Nanobody mutations against a mycobacterial ACT domain-containing protein

The target was an ACT domain-containing protein from Mycobacteriaceae, possibly just one domain of it. Its site combined a helix face, a neighbouring strand and the loop between them.

Target sequence: MERCEPHALTVEFDSSDHTQTLLRFAADLHRRRITITALSFTVPATERVRIDAEFIATGRQALTAQRTLQGRIGVLRTALRVPV

Starting nanobody (VHH): EVQLVESGGGLVQPGGSLTLSCAASGFTSSNYLSAWYRQAPGKKRELVAGITNNGDTYYDDSVKGRFTISRDNAKNSVYLQMNSLRAEDTAVYYCARLDFRPGLTAKMVWGQGTLVTVSS

Structure prediction before any mutation:
């Protein structure tokens, strides 16, 4: 059985609908049964949204979530890491 | 200091209804995301429903059609109306909120939780 471990995911979006983008992000992770433990949200002065999420998942769940998000329209960048 | 306080939890029979309330204090933004999460014994905390200040909503498939999230901005409160309750809805329900402020990083704030038990 794969272990559930802490992960950190940063996603940058090209979006002007900031709160709907955040809601959709949270829903996407939930659909993959990923438990968000911390969520931060930054809007630079441009039409960009940066979401930083911490969550508990298996490595496979985390990689699948990253790959799926990378393929969505409006996602500019993803970075997945295991926090120290 | 910002706070979220949940209320309305209790014991209810299957098929019953319950309304949860989340009172927010100390928040200054009118641009926000609010959500209800739940954690059943031995399970991970999961998103149940979400609402933005613009009225956009989300529901988990397992509660869609049975639960309704709503807000009252004048009372700075968010509600979860739970109908047709089932045993699998038994959990501690947490309110969460994240306020948007341009140019600043916002972090999600959690309430203390309120217990809902659905049992015969």

Residues are numbered sequentially along each chain, not by an antibody scheme. All structures and binding outcomes here were predictions, with no measurements behind them.

At the start, binder L33, L47, T52 and Y58 lay against the target helix, while CDR3 paired with the strand backbone at target L39 and F41. Each trial was built on and compared with the reference, meaning the best design up to that point.

1. T52->S/M108->W. Binder T52 in CDR2 had rested on target T19 and L23, while M108 in CDR3 had packed against target L39 and paired with its backbone. Predicted affinity fell sharply, and the starting design remained the reference. The variant could not be placed reliably on the target. Losing threonine's methyl group or adding a bulky indole could each have been responsible.

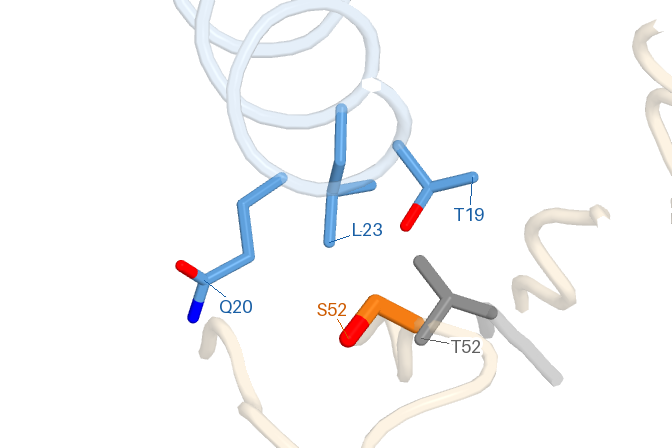
T52->S beside target T19, Q20 and L23, with the old side chain gray, the new one orange and target residues blue. In every panel, a dashed line is a polar contact in that particular model; the text counts only contacts that most of the models share.

2. Y58->R. This CDR2 tyrosine had lain across target L23, A27 and H30. The variant underperformed badly in silico and was dropped. No dependable binding mode emerged. Arginine put a flexible cation in place of a flat ring, probably a poor match for a target helix already carrying R24 and R31.

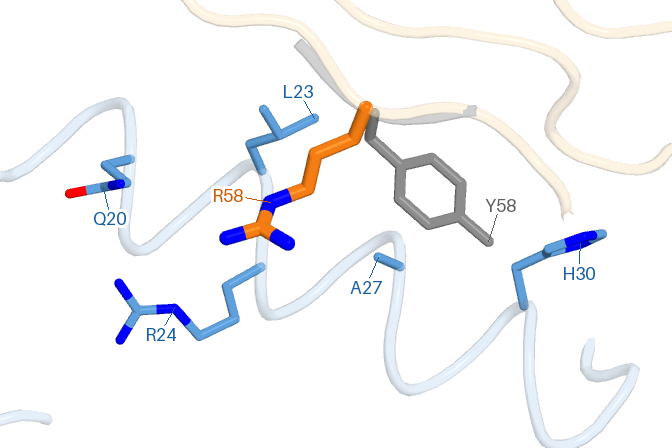
Y58->R overlaid on the earlier design's pose, near target L23, R24, A27 and H30.

3. M108->V. The binder methionine had met target L39 through both packing and backbone hydrogen bonding. Predicted affinity fell, so methionine stayed. The modelled complex was too uncertain to show why, though a short, beta-branched side chain may have fitted L39 less well than a long, flexible one.

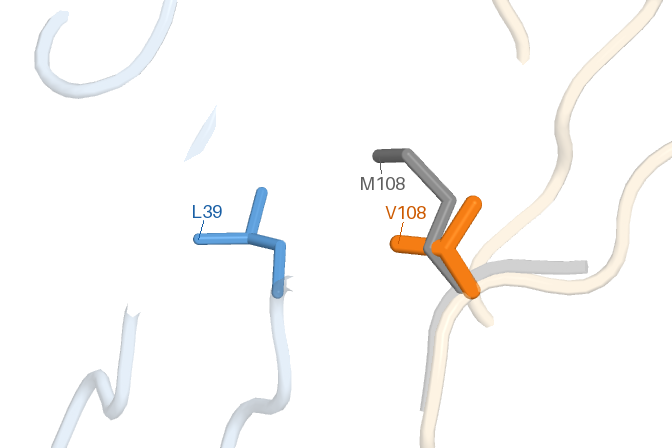
M108->V next to target L39.

4. Y58->H/F100->Y. Binder Y58 had covered target L23, A27 and H30, and F100 in CDR3 had contacted target H18, F41 and V43. The pair performed about level with the reference in silico and was not adopted. Histidine kept L23 and A27 but not H30, while the new tyrosine kept all of phenylalanine's partners. Both positions seemed to tolerate another aromatic ring, although opposing effects could have cancelled.

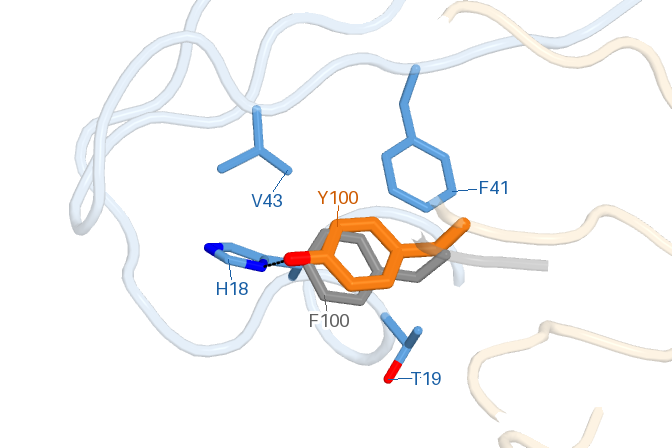
F100->Y among target H18, T19, F41 and V43.

5. G50->L. Lacking a side chain, this CDR2 glycine had only grazed target L23. Predicted affinity rose substantially, and the variant became the reference. Leucine packed against target L23 and A26, probably filling a hydrophobic gap over the helix. Binder F100 also gained target T19. The improvement came despite binder K44 losing target T35, Y58 losing target L23, and L47 losing its backbone hydrogen bond to target H30.

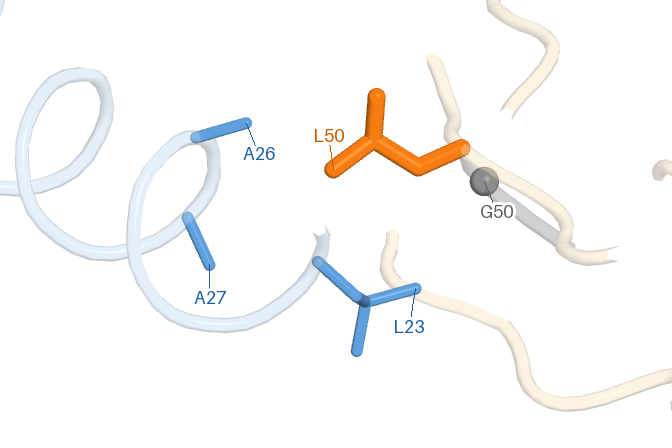
G50->L facing target L23, A26 and A27.

6. F100->N. In the new reference, the binder phenylalanine had nestled among target H18, T19, L22 and F41. The result was a steep fall in predicted affinity, and the mutation was discarded. There was no trustworthy pose to inspect, but a small polar amide presumably could not replace the ring's broad nonpolar surface.

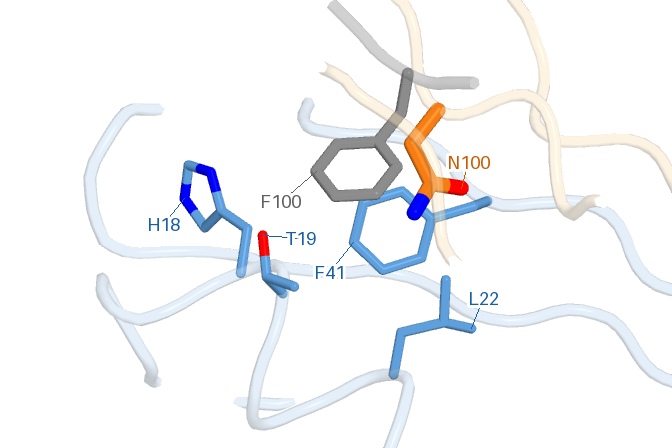
F100->N superimposed on the earlier design's pose, with target H18, T19, L22 and F41.

7. N31->S. This CDR1 asparagine had made only glancing contact with target T19. Predicted affinity was essentially unchanged, and the reference stood. Serine was just as marginal to T19, suggesting that neither small polar residue contributed much at this rim position.

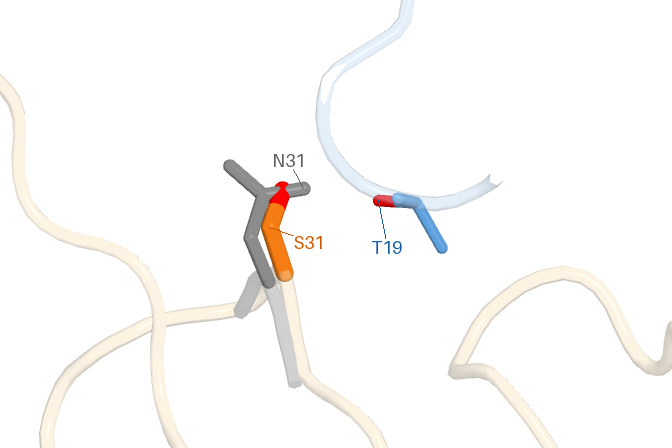
N31->S near target T19.

8. T52->R/K107->W. Binder T52 had sat against target T19 and L23, whereas K107 in CDR3 had merely brushed target L39 and S40. This variant heavily underperformed in silico and was set aside. Its placement was unresolved. Arginine may have been too large for threonine's spot against the helix, but the tryptophan could not be excluded as a cause.

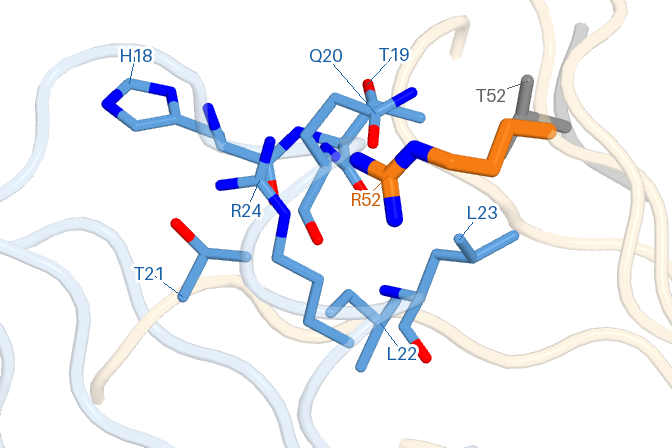
T52->R laid onto the earlier design's pose, along target H18 through R24.

9. F100->I. The binder's ring had contacted target H18, T19, L22 and F41. Predicted affinity fell, and phenylalanine was retained. Isoleucine packed only against F41, with a backbone hydrogen bond to H18. Elsewhere, binder N53 gained a hydrogen bond to target T19 and binder L104 paired with the target V43 backbone, but binder L33 and L50 lost target L23 and A26, respectively. The added hydrogen bonds apparently did not make up for thinner packing on the helix.

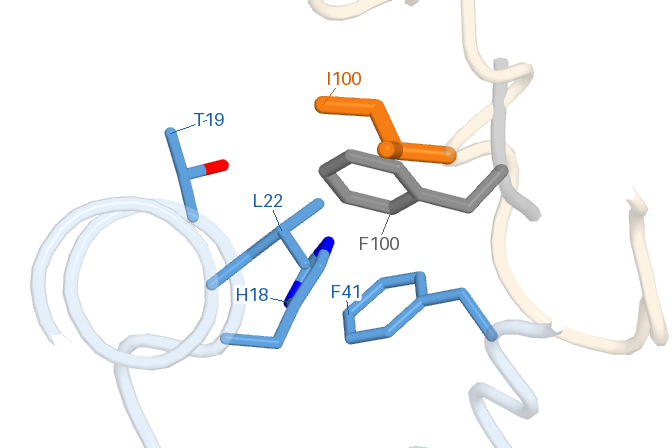
F100->I with target H18, T19, L22 and F41.

10. K107->P. The binder lysine had scarcely reached target L39 and S40. In silico the variant roughly matched the reference, which was kept. Proline had the same faint contacts, so this position seemed to need neither a positive charge nor a backbone NH, even though its neighbours paired with the target strand.

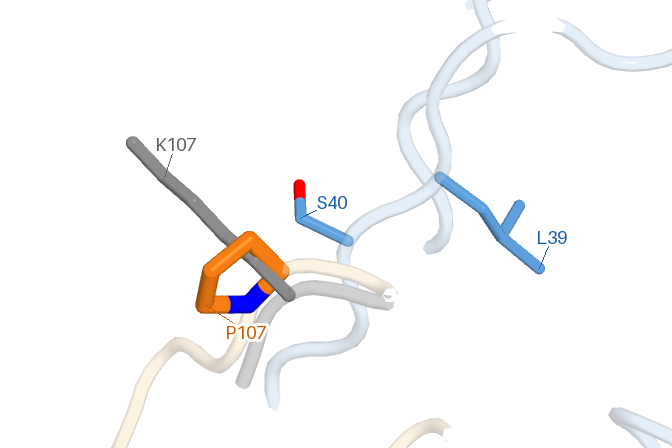
K107->P beside target L39 and S40.

11. Y58->N. In this reference, the binder tyrosine had leaned on target A27 and H30. Asparagine underperformed in silico and was not carried forward. It touched target L23 instead, while binder L50 picked up A27. The shorter, polar side chain probably covered the helix less effectively than a ring.

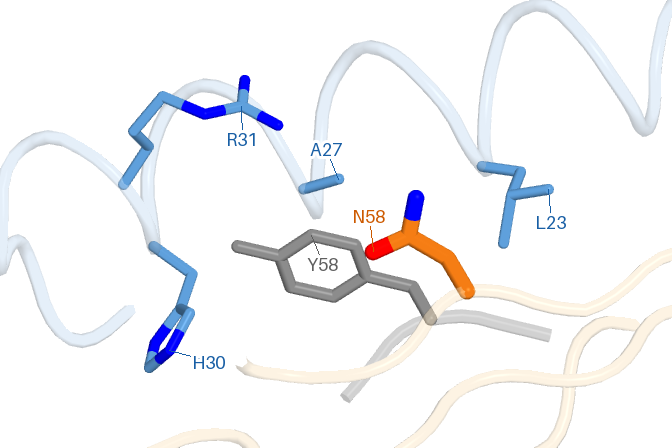
Y58->N near target L23, A27, H30 and R31.

12. D56->I/Y58->A. In CDR2, D56 had hydrogen-bonded to target Q20, and Y58 had packed against target A27 and H30. Predicted affinity fell a long way, and neither mutation was kept. No convincing complex was obtained. Removing a polar contact and an aromatic surface together plausibly loosened CDR2 from the helix, but their shares could not be separated.

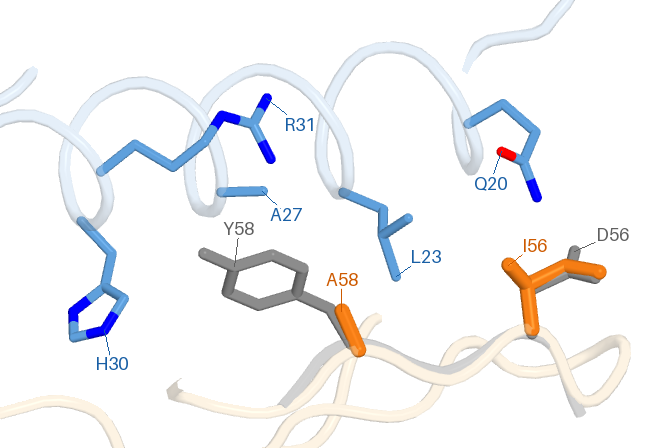
D56->I/Y58->A overlaid on the earlier design's pose, with target Q20, L23, A27, H30 and R31.

13. Y58->R/G103->D. Binder Y58 had rested on target A27 and H30, and G103 in CDR3 had paired with the backbone of target V43. The combination underperformed by a wide margin in silico, leaving the reference in place. Its binding geometry was uncertain. Arginine alone had been very costly in trial 2 and may have sufficed here, so little could be concluded about the aspartate.

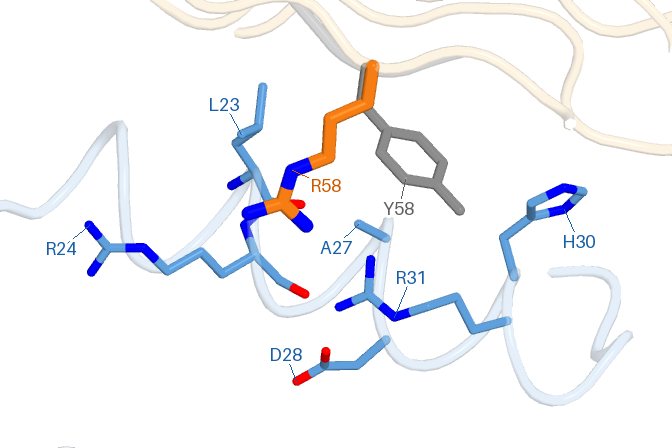
Y58->R placed on the earlier design's pose, near target R24, A27, D28, H30 and R31.

14. L33->V/T105->H. L33 in CDR1 had packed against target L22 and L23, while T105 in CDR3 had hydrogen-bonded to target T42. Predicted affinity fell, and both mutations were dropped. Valine contacted target T19 and L22 but not L23. Histidine kept the T42 bond and added hydrogen bonding and packing with target S40, while binder G103 lost its backbone pairing with target V43. Either loss might have outweighed the new contacts.

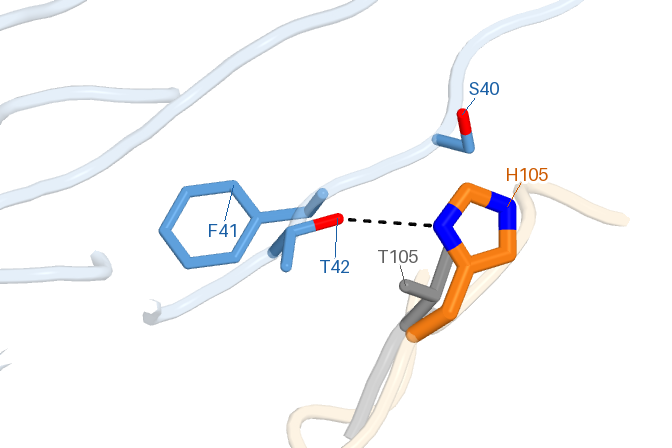
T105->H alongside target S40, F41 and T42.

15. P102->I/M108->P. In CDR3, P102 had only skimmed target V43, whereas M108 had packed against target L39 and bonded to its backbone. The pair outperformed in silico and became the reference. Isoleucine reached target V43, A45 and T46. Proline still touched L39 but, having no amide hydrogen, lost the backbone bond. Binder R45 also lost a backbone hydrogen bond to target T35, and binder L50 and L98 lost target A26 and L39, respectively. The isoleucine's packing may have outweighed all this, though this trial alone could not assign credit.

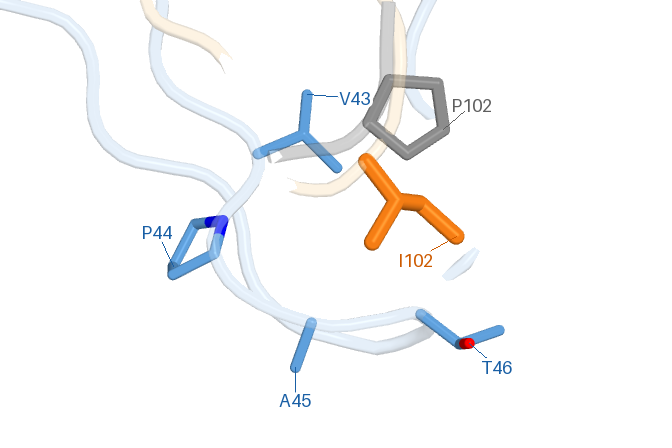
P102->I beside target V43, P44, A45 and T46.

16. P108->M. The binder proline had contacted target L39 without backbone pairing. With methionine back, predicted affinity rose, and this design became the reference. The backbone bond to L39 returned, as did the contacts of binder R45 with target T35 and binder L50 with target A26. Binder K44 gained a hydrogen bond to the target R33 backbone, while I102 lost target T46. Restored strand pairing was a likely reason. Since this design differed from that of trial 5 only by P102->I, the isoleucine evidently helped on its own.

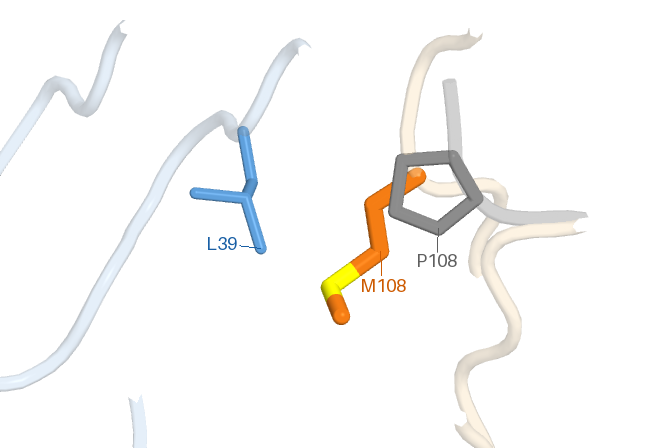
P108->M next to target L39.

17. L50->D. The binder leucine had sat against target L23 and A26. Predicted affinity fell drastically, so leucine stayed. The variant had no reliable docked position. Burying a carboxylate against these nonpolar residues would probably have stripped it of water without offering a polar partner.

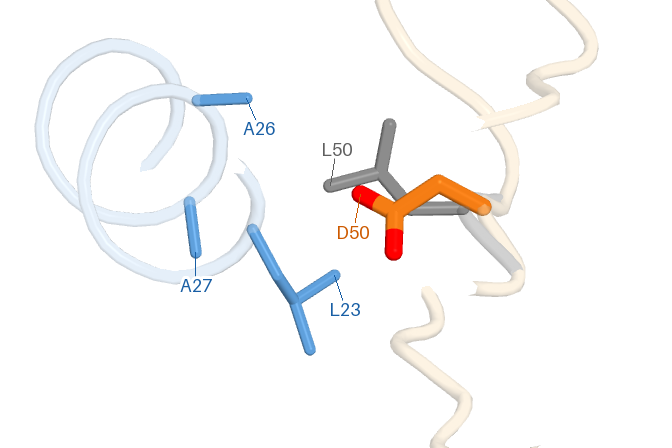
L50->D superimposed on the earlier design's pose, facing target L23, A26 and A27.

18. Y58->K. The binder's aromatic ring had lain over target A27 and H30. Lysine severely underperformed in silico and was not kept. No credible pose was available, but the result echoed arginine's, suggesting that lost ring packing was compounded by positive charge near target R31.

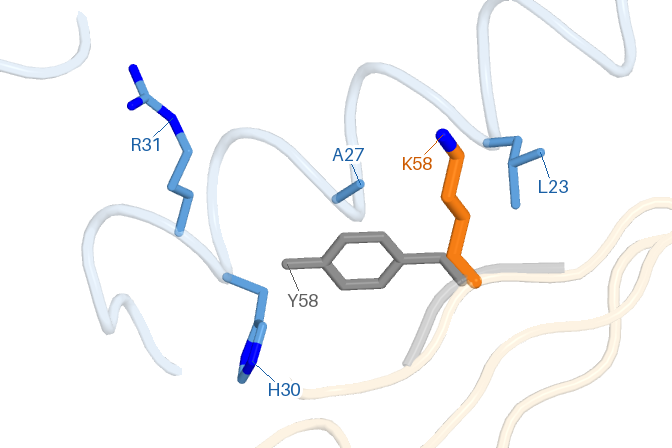
Y58->K with target L23, A27, H30 and R31.

The best design of the series came from trial 16. It carried G50->L/P102->I relative to the start, which it far outperformed in silico, and its interface was modelled with confidence.

Final sequence: EVQLVESGGGLVQPGGSLTLSCAASGFTSSNYLSAWYRQAPGKKRELVALITNNGDTYYDDSVKGRFTISRDNAKNSVYLQMNSLRAEDTAVYYCARLDFRIGLTAKMVWGQGTLVTVSS

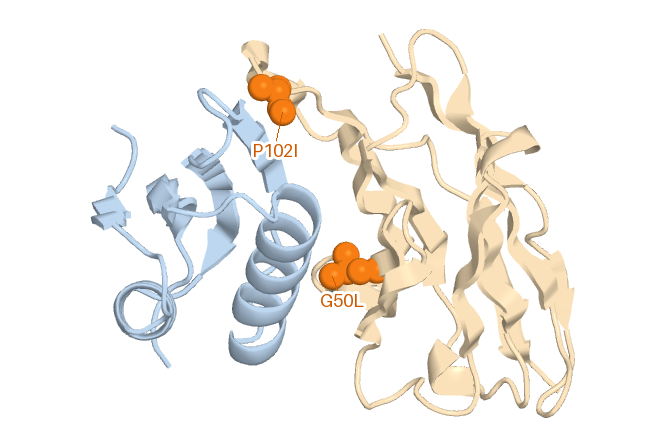
The whole final complex, with the target pale blue, the binder pale orange and the side chains that differ from the start as orange spheres.

On the target helix, the predictions favored close, largely nonpolar coverage. The clearest case was binder position 50, where leucine against target L23 and A26 ranked far above glycine or aspartate. Binder position 58 did best with a ring over target A27 and H30: tyrosine served, and histidine appeared tolerable in a double mutant. Binder L33 and T52 completed this face, although they were only changed alongside other residues.

Between helix and strand, the predictions favored an aromatic residue at binder position 100, against target H18 and F41, with the unvaried binder L98 packing nearby. Along the strand, they favored hydrophobic isoleucine at binder position 102 against target V43 and methionine at 108 against target L39. The best model also paired the backbones of binder G103, A106 and M108 with target V43, F41 and L39, respectively. Binder positions 31 and 107 were peripheral, and the single mutations tried there made little difference.

By the same predictions, the things to avoid in the binder were positive charge or asparagine at 58, an acid or an empty space at 50, nonaromatic residues at 100, and valine or proline at 108. Extra hydrogen bonds did not rescue the variants that gained them while giving up packing on the helix.